Q: The target is an RNA-binding S4 domain-containing protein from Bacillota: MTIEIKTEFIKLDSLLKLSGITLSGGEAKEAIQAGEVKVDKEVCTMRGRKIRPGMTVEAGGEIITVVYRGIKP

The starting binder is an antibody Fv: VH: EVQLVQSGAEVKKPGSSVKVSCKASGGTFSDDIISWVRQAPGQGLEWMGGIVPLYESTNYAQKFQGRVTITADESTSTAYMELSSLRSEDTAVYYCARADFEGGDNYLDSWGQGTLVTVSS VL: NFMLTQPHSVSESPGKTVTISCTRSSGSIERYYVYWYQQRPGSAPTTVIYRNNKRPSGVPDRFSGSIDSSSNSASLTISGLKTEDEADYYCQSRGKNVTSLVFGGGTKLTVL

Computed backbone of the complex, before any changes:
Amino acid sequence: MTIEIKTEFIKLDSLLKLSGITLSGGEAKEAIQAGEVKVDKEVCTMRGRKIRPGMTVEAGGEIITVVYRGIKP
Amino acid sequence: EVQLVQSGAEVKKPGSSVKVSCKASGGTFSDDIISWVRQAPGQGLEWMGGIVPLYESTNYAQKFQGRVTITADESTSTAYMELSSLRSEDTAVYYCARADFEGGDNYLDSWGQGTLVTVSS
Amino acid sequence: NFMLTQPHSVSESPGKTVTISCTRSSGSIERYYVYWYQQRPGSAPTTVIYRNNKRPSGVPDRFSGSIDSSSNSASLTISGLKTEDEADYYCQSRGKNVTSLVFGGGTKLTVL
């Protein structure tokens, strides 16, 4: 799935909430700290990891790609 | 706790655009999910799209894709919905509603008072 | 995407119990929470049930919610009906993206 942001980055825990892989910040924190999440194919245990456009996140059997763009007019 | 106050009613001609504002108070605006829901006279609730202001991340219902633009201004704690190429069937009450993004809860726990947009020739 | 189907109208006498159904067309009803809103004429909707079966502060305990996996549906039950319960009721659930919401078509409750 693709998530669009207009900021320089999105925090890893926020990305999991936004994408619907987790339903809460607590679920996101638990999954990340348990080593269940990969950033650019490497396990990441830092919930505050900055995810920038072009990076990929793997969690819950899903692949998330972050892109930089505002909404089209 | 969170209060949402919308801009006033508008009368528009077909083919024009309308921009409705939704000012939030009593909470942390950037931690919200702001959704836009409309209701035509005598009809049900219809989701149009939403935004997470913290990241300016938007999603739109397919029906409105290309006609709706949702934005947010953190400095004024205000979200906006602009609907272009208006038609008579766009006559409706437009609501903004809020959920807590940081809590991960998706229920719309606060609703604006609604903004009547009338599209007539 | 998916649809949430509700009966168009229901009616019942004061003091009785009514149940309003909300059937999900695809995907499991258990995957994402169901929410219920009450709307009186001329007013914005208000929440009466969140997260399937929880009541916000100020909502009477005669309002209850439930999920039935076998029929892939949610239900709003109002016991001890009062004339003030006469309103439109909407169920709501979500798709995968946290901003993506789907409402049921709405049910007009008449208390006679």

Where do they meet?

A: At the target's N-terminal strand, the following loop, and the helix carrying Ser14, Lys17 and Leu18, out to Leu23. All structures and binding effects here are computed predictions, not laboratory measurements. HC and LC mark the binder's heavy and light chains, unmarked residues are the target's, and numbering is sequential along each chain.

Q: What does LC E30R do?

A: LC Glu30, in CDR-L1, has no lasting contact with the target. The mutation is computed to be favorable, and this design becomes the running best. The arginine finds no steady partner either, so contacts don't explain the gain.

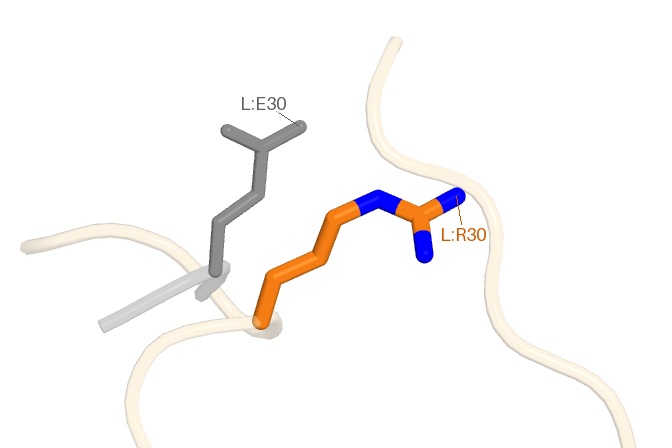
LC E30R, with the old side chain gray and the new one orange; target residues, otherwise blue, are too distant to appear. Only one of the repeated predictions is pictured each time, with dashes for its possible hydrogen bonds; the description keeps to bonds found in a majority of the models.

Q: What about HC Y55I?

A: HC Tyr55, in CDR-H2, rests against Phe9, Ile10 and Ser14, hydrogen-bonds to Ser14, and pairs backbones with Lys6. With isoleucine, predicted binding is greatly reduced, and no reliable pose emerges. A shorter, branched side chain probably cannot replace the ring and its hydroxyl.

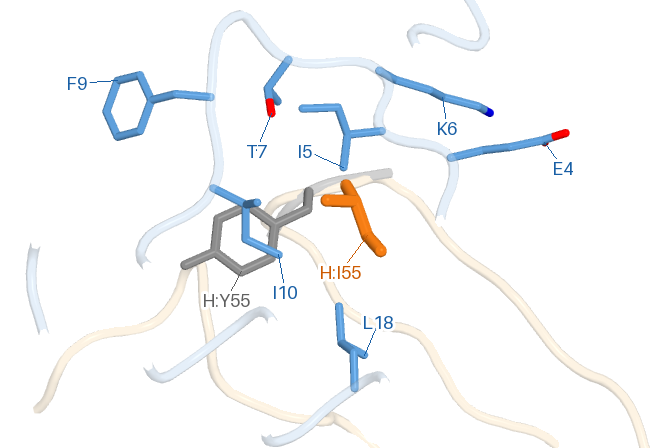
HC Y55I, with target residues including Lys6, Phe9 and Ile10.

Q: And HC Y55K + HC F101Y?

A: This changes the same tyrosine and HC Phe101 in CDR-H3, which lies against Ser14, Lys17 and Leu18 and hydrogen-bonds to Lys17 through its backbone. The design ranks far lower and cannot be placed with confidence. Both mutations add polarity where nonpolar packing may be needed, though their effects can't be separated.

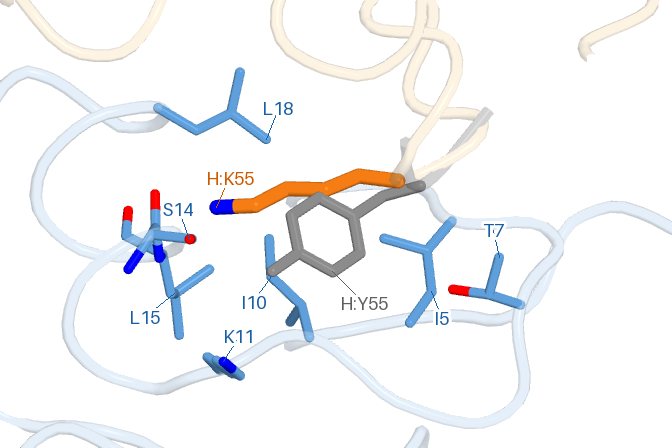
HC Y55K laid onto the earlier pose, near Ile10, Ser14 and Leu18.

Q: How does HC G104F fare?

A: HC Gly104 only grazes Lys17 and Leu23. The design is a poorer predicted binder, although the phenylalanine meets Ser24 and LC Arg31 gains a hydrogen bond to the Ile21 backbone. Perhaps CDR-H3 needs glycine's small size or flexibility here.

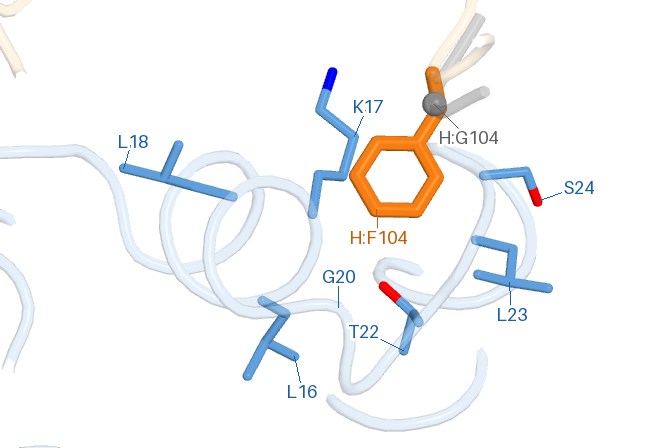
HC G104F beside Lys17, Leu23 and Ser24.

Q: What happens with HC Y55K + HC D105A?

A: The tyrosine over Phe9 and Ile10 changes along with HC Asp105, which just brushes Leu23. Predicted binding is sharply reduced, with no dependable pose. Losing the tyrosine is the likelier cause, given HC Y55I, but the alanine may contribute.

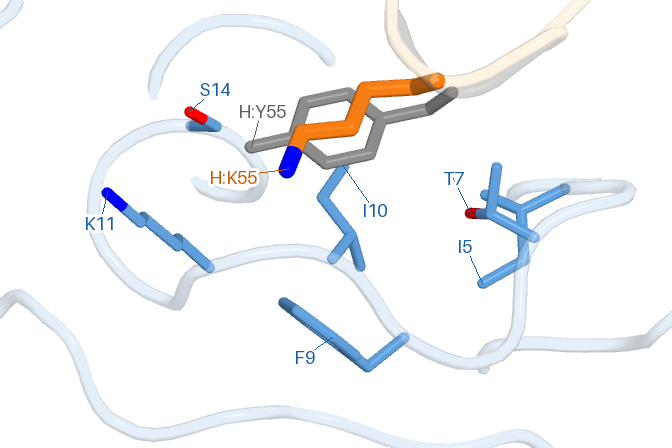
HC Y55K superimposed on the earlier pose, near Phe9, Ile10 and Ser14.

Q: And HC D105Y + LC N97Y?

A: Both original residues make only glancing contact, HC Asp105 with Leu23, and LC Asn97, in CDR-L3, with Ile3, Leu18 and Ser19. The pair is computed to be strongly unfavorable, leaving the pose uncertain. One or both sites may lack room for a ring.

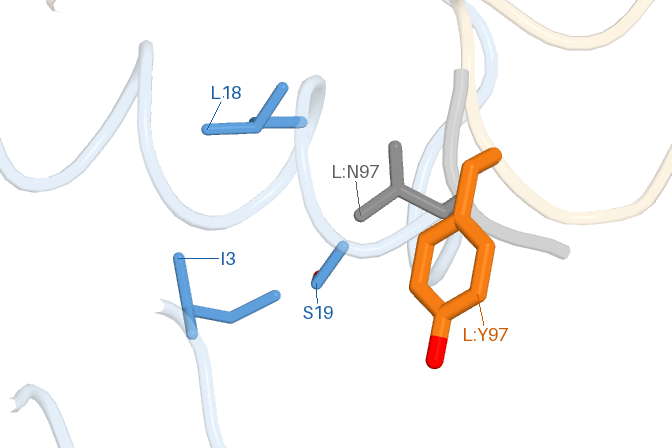
LC N97Y with Ile3, Leu18 and Ser19.

Q: What comes of HC F101Y + LC T99Q?

A: HC Phe101 covers the target helix, while LC Thr99 scarcely reaches Leu18. This design ranks far lower and has no trustworthy pose. An added hydroxyl may fit poorly against the helix, but the glutamine could also be responsible.

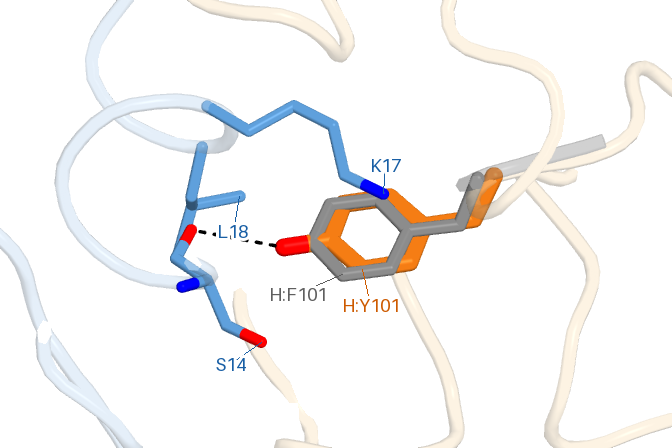
HC F101Y with Ser14, Lys17 and Leu18.

Q: How about HC S57K + HC E102W?

A: HC Ser57 hydrogen-bonds to the Glu4 backbone, and HC Glu102 forms a salt bridge with Lys17. The result is a much poorer predicted binder, without a clear placement. Tryptophan cannot pair charges with Lys17, and lysine may be too long for serine's role; either could account for the drop.

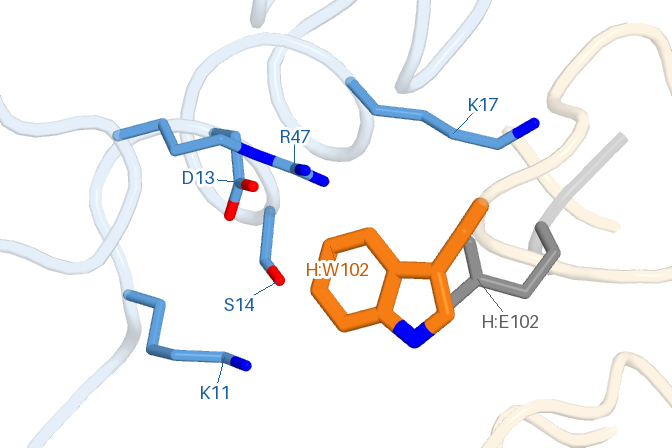
HC E102W near Asp13, Ser14, Lys17 and Arg47.

Q: What does HC G103T + LC N97K do?

A: HC Gly103 skims Leu23, and LC Asn97 lightly meets Ile3, Leu18 and Ser19. Predicted binding is improved, so both mutations join LC E30R in the running best. The lysine lies along Met1 and Ile3 and hydrogen-bonds to the Thr2 backbone, while the threonine only brushes Leu23 and Ser24. Elsewhere, HC Val52 now meets Leu18, LC Lys96 meets Gly20, and the HC Glu102 backbone bonds to Lys17. The whole interface may settle more closely, but neither mutation can take the credit alone.

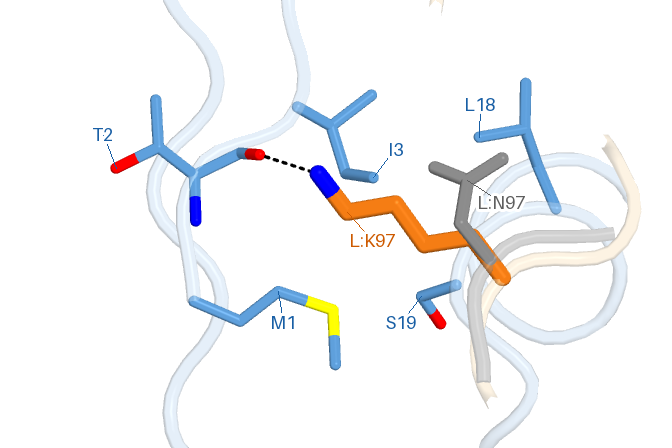
LC N97K beside Met1, Thr2 and Ile3.

Q: And HC P53I + HC E102D?

A: HC Pro53, in CDR-H2, has no persistent target contact; HC Glu102 holds Lys17 by a salt bridge and a backbone hydrogen bond. The design ranks higher and becomes the running best, carrying both mutations forward. Aspartate keeps both interactions and isoleucine adds none, so the contacts leave the improvement unexplained.

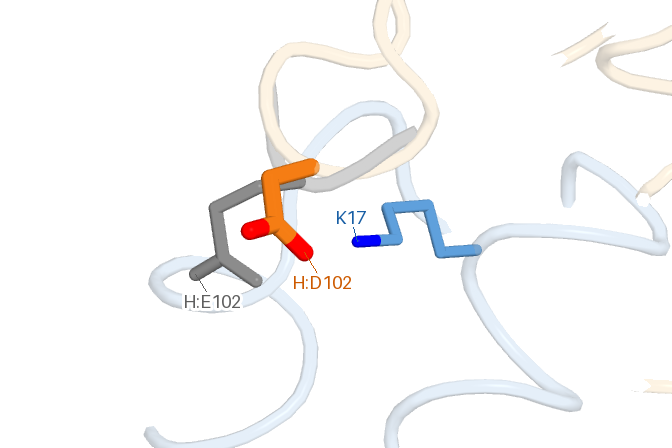
HC E102D with Lys17.

Q: What about LC K97G?

A: In the running best, LC Lys97 contacts Met1, Ile3 and Ser19 and bonds to the Thr2 backbone. The mutation is computed to be highly unfavorable. Glycine merely grazes Ser19 and Gly20, and HC Tyr55 loses its contact with Phe9. Having no side chain at all may loosen CDR-L3 and shift the wider interface.

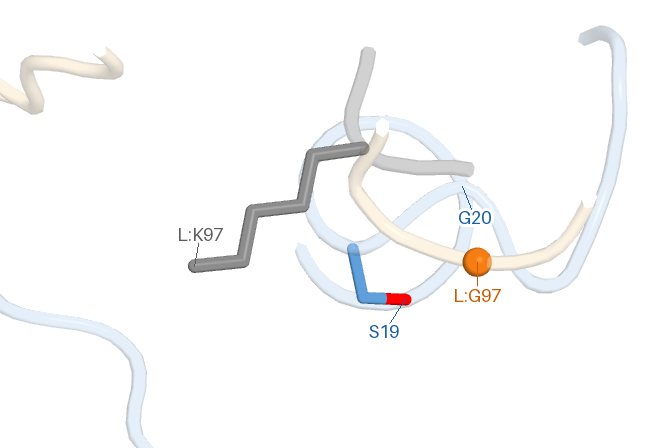
LC K97G near Ser19 and Gly20, with the old binder laid onto the new pose.

Q: How does HC D102E + LC Y32L fare?

A: HC Asp102 pairs with Lys17, and LC Tyr32, in CDR-L1, leans on Leu23. Predicted binding is greatly reduced. Glutamate keeps the salt bridge but not the backbone bond, leucine still reaches Leu23, and LC Lys97 loses Met1 and Ser19. Since glutamate serves in earlier designs, the missing ring is a plausible cause, though it isn't isolated.

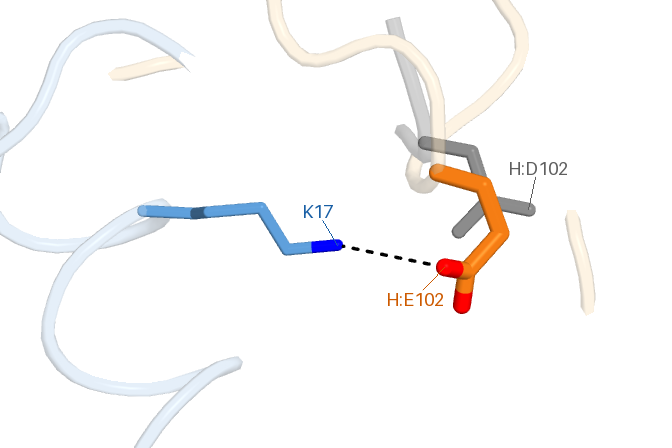
HC D102E with Lys17.

Q: And HC Y55F + HC S57M?

A: Both original side chains carry hydroxyls: HC Tyr55 bonds to Ser14, and HC Ser57 to the Glu4 backbone. The design is a far poorer predicted binder, with no reliable pose. Keeping the ring is insufficient in this pair, suggesting that a hydroxyl matters or that methionine crowds the strand.

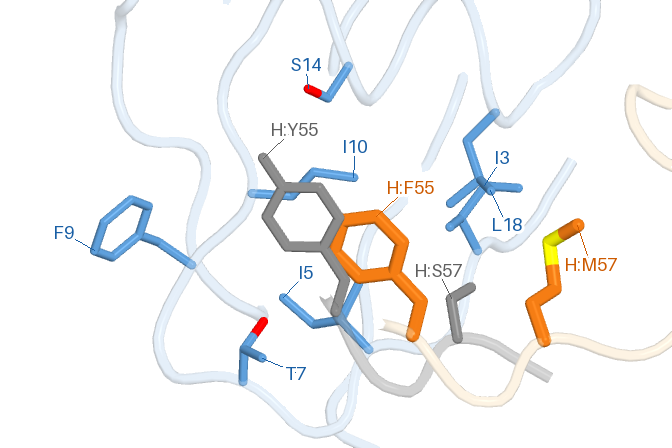
HC Y55F + HC S57M near Ile5, Phe9, Ile10 and Ser14.

Q: What happens with HC Y55N + HC F101L?

A: These two rings flank Ser14, one reaching Phe9 and Ile10, the other Lys17 and Leu18. The design ranks far lower, and its placement is unresolved. Smaller side chains probably cover this surface less well.

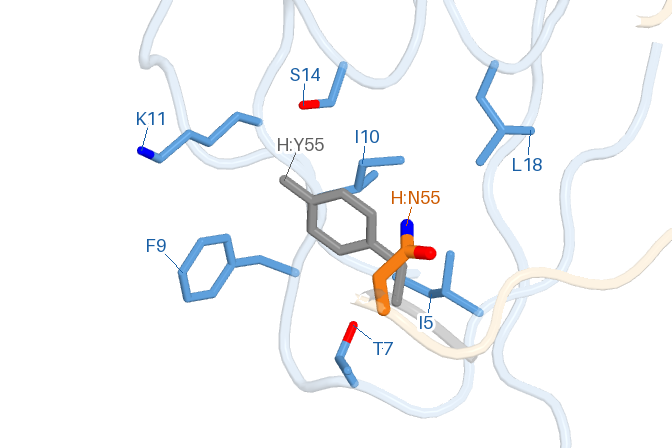
HC Y55N overlaid on the earlier pose, near Phe9, Ile10 and Ser14.

Q: What does HC T58I do?

A: HC Thr58, in CDR-H2, hydrogen-bonds to Arg69. The mutation is computed to be unfavorable. Isoleucine still touches Arg69, and HC Ser57 gains contact with Leu18, but that packing apparently does not repay the lost hydrogen bond.

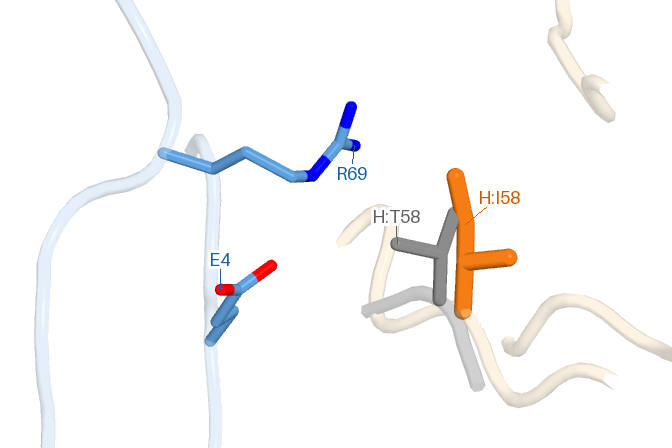
HC T58I with Glu4 and Arg69.

Q: How about HC G104R + LC R31G?

A: HC Gly104 has faint contact with Leu23, as LC Arg31 does with Gly20 and Leu23. Predicted binding is much reduced. The new arginine presses on Leu23 and Ser24 and the new glycine skims Leu23, while HC Asp102 loses its salt bridge and LC Lys97 loses Ser19. As with HC G104F, bulk may distort CDR-H3, though the LC mutation could share the blame.

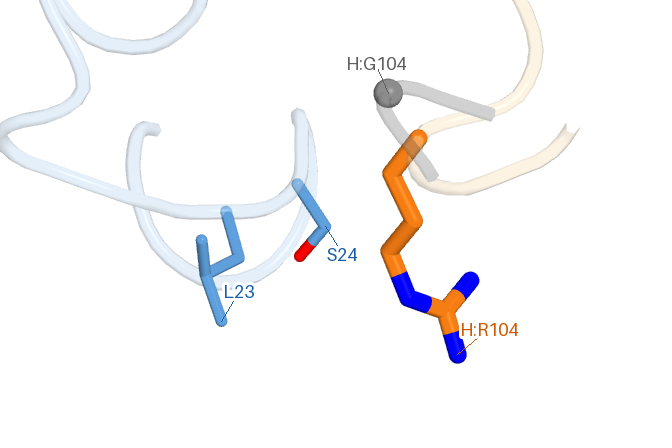
HC G104R with Leu23 and Ser24.

Q: And HC D102E + LC K97N?

A: This restores two starting residues, replacing the aspartate at Lys17 and the lysine along the target's N-terminus. Predicted binding is essentially unchanged, and the running best stays. Glutamate keeps only the backbone bond to Lys17, and asparagine just brushes Ile3, Leu18 and Ser19. Unless the mutations offset each other, the salt bridge and the lysine's extra contacts seem to matter less than their appearance suggests.

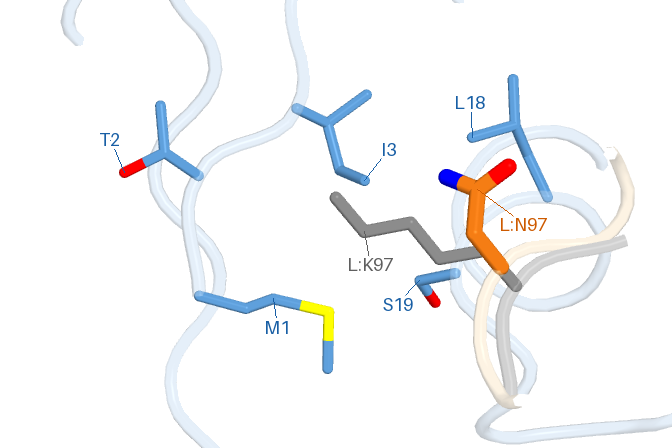
LC K97N near Met1, Thr2, Ile3 and Ser19.

Q: Which design is best overall?

A: The one carrying HC P53I + HC E102D + HC G103T + LC E30R + LC N97K: VH: EVQLVQSGAEVKKPGSSVKVSCKASGGTFSDDIISWVRQAPGQGLEWMGGIVILYESTNYAQKFQGRVTITADESTSTAYMELSSLRSEDTAVYYCARADFDTGDNYLDSWGQGTLVTVSS VL: NFMLTQPHSVSESPGKTVTISCTRSSGSIRRYYVYWYQQRPGSAPTTVIYRNNKRPSGVPDRFSGSIDSSSNSASLTISGLKTEDEADYYCQSRGKKVTSLVFGGGTKLTVL

It ranks far higher than the start, and its interface is predicted with moderate confidence.

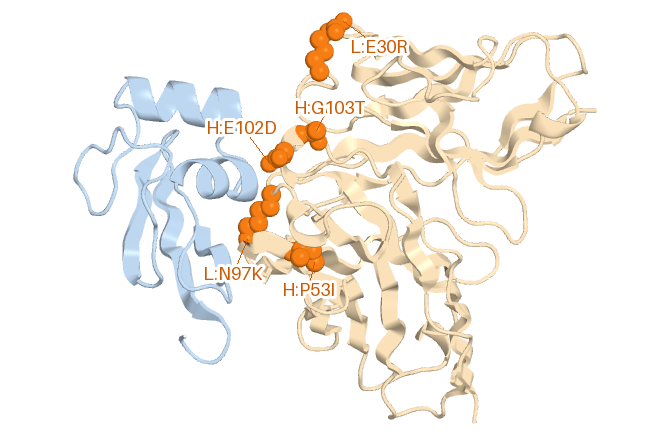
The final complex, with the target pale blue, the binder pale orange and the mutated side chains as orange spheres.

Q: What does this target want from a binder?

A: The predictions favor two aromatic anchors around Ser14: tyrosine at HC 55 and, on evidence from paired mutations only, phenylalanine at HC 101. Small hydroxyl side chains at HC 57 and HC 58 suit the Glu4 backbone and Arg69, and an acidic residue at HC 102 suits Lys17. In the modelled interface, HC Val52 and LC Val98 also cover Leu18, LC Tyr32 covers Leu23, and LC Lys96 pairs with Glu62.

At LC 97, the predictions favor lysine or asparagine over glycine. They argue against replacing the anchor rings, trading the hydrogen bond at HC 58 for nonpolar contact, or putting bulk at HC Gly104, even when it touches more of the target.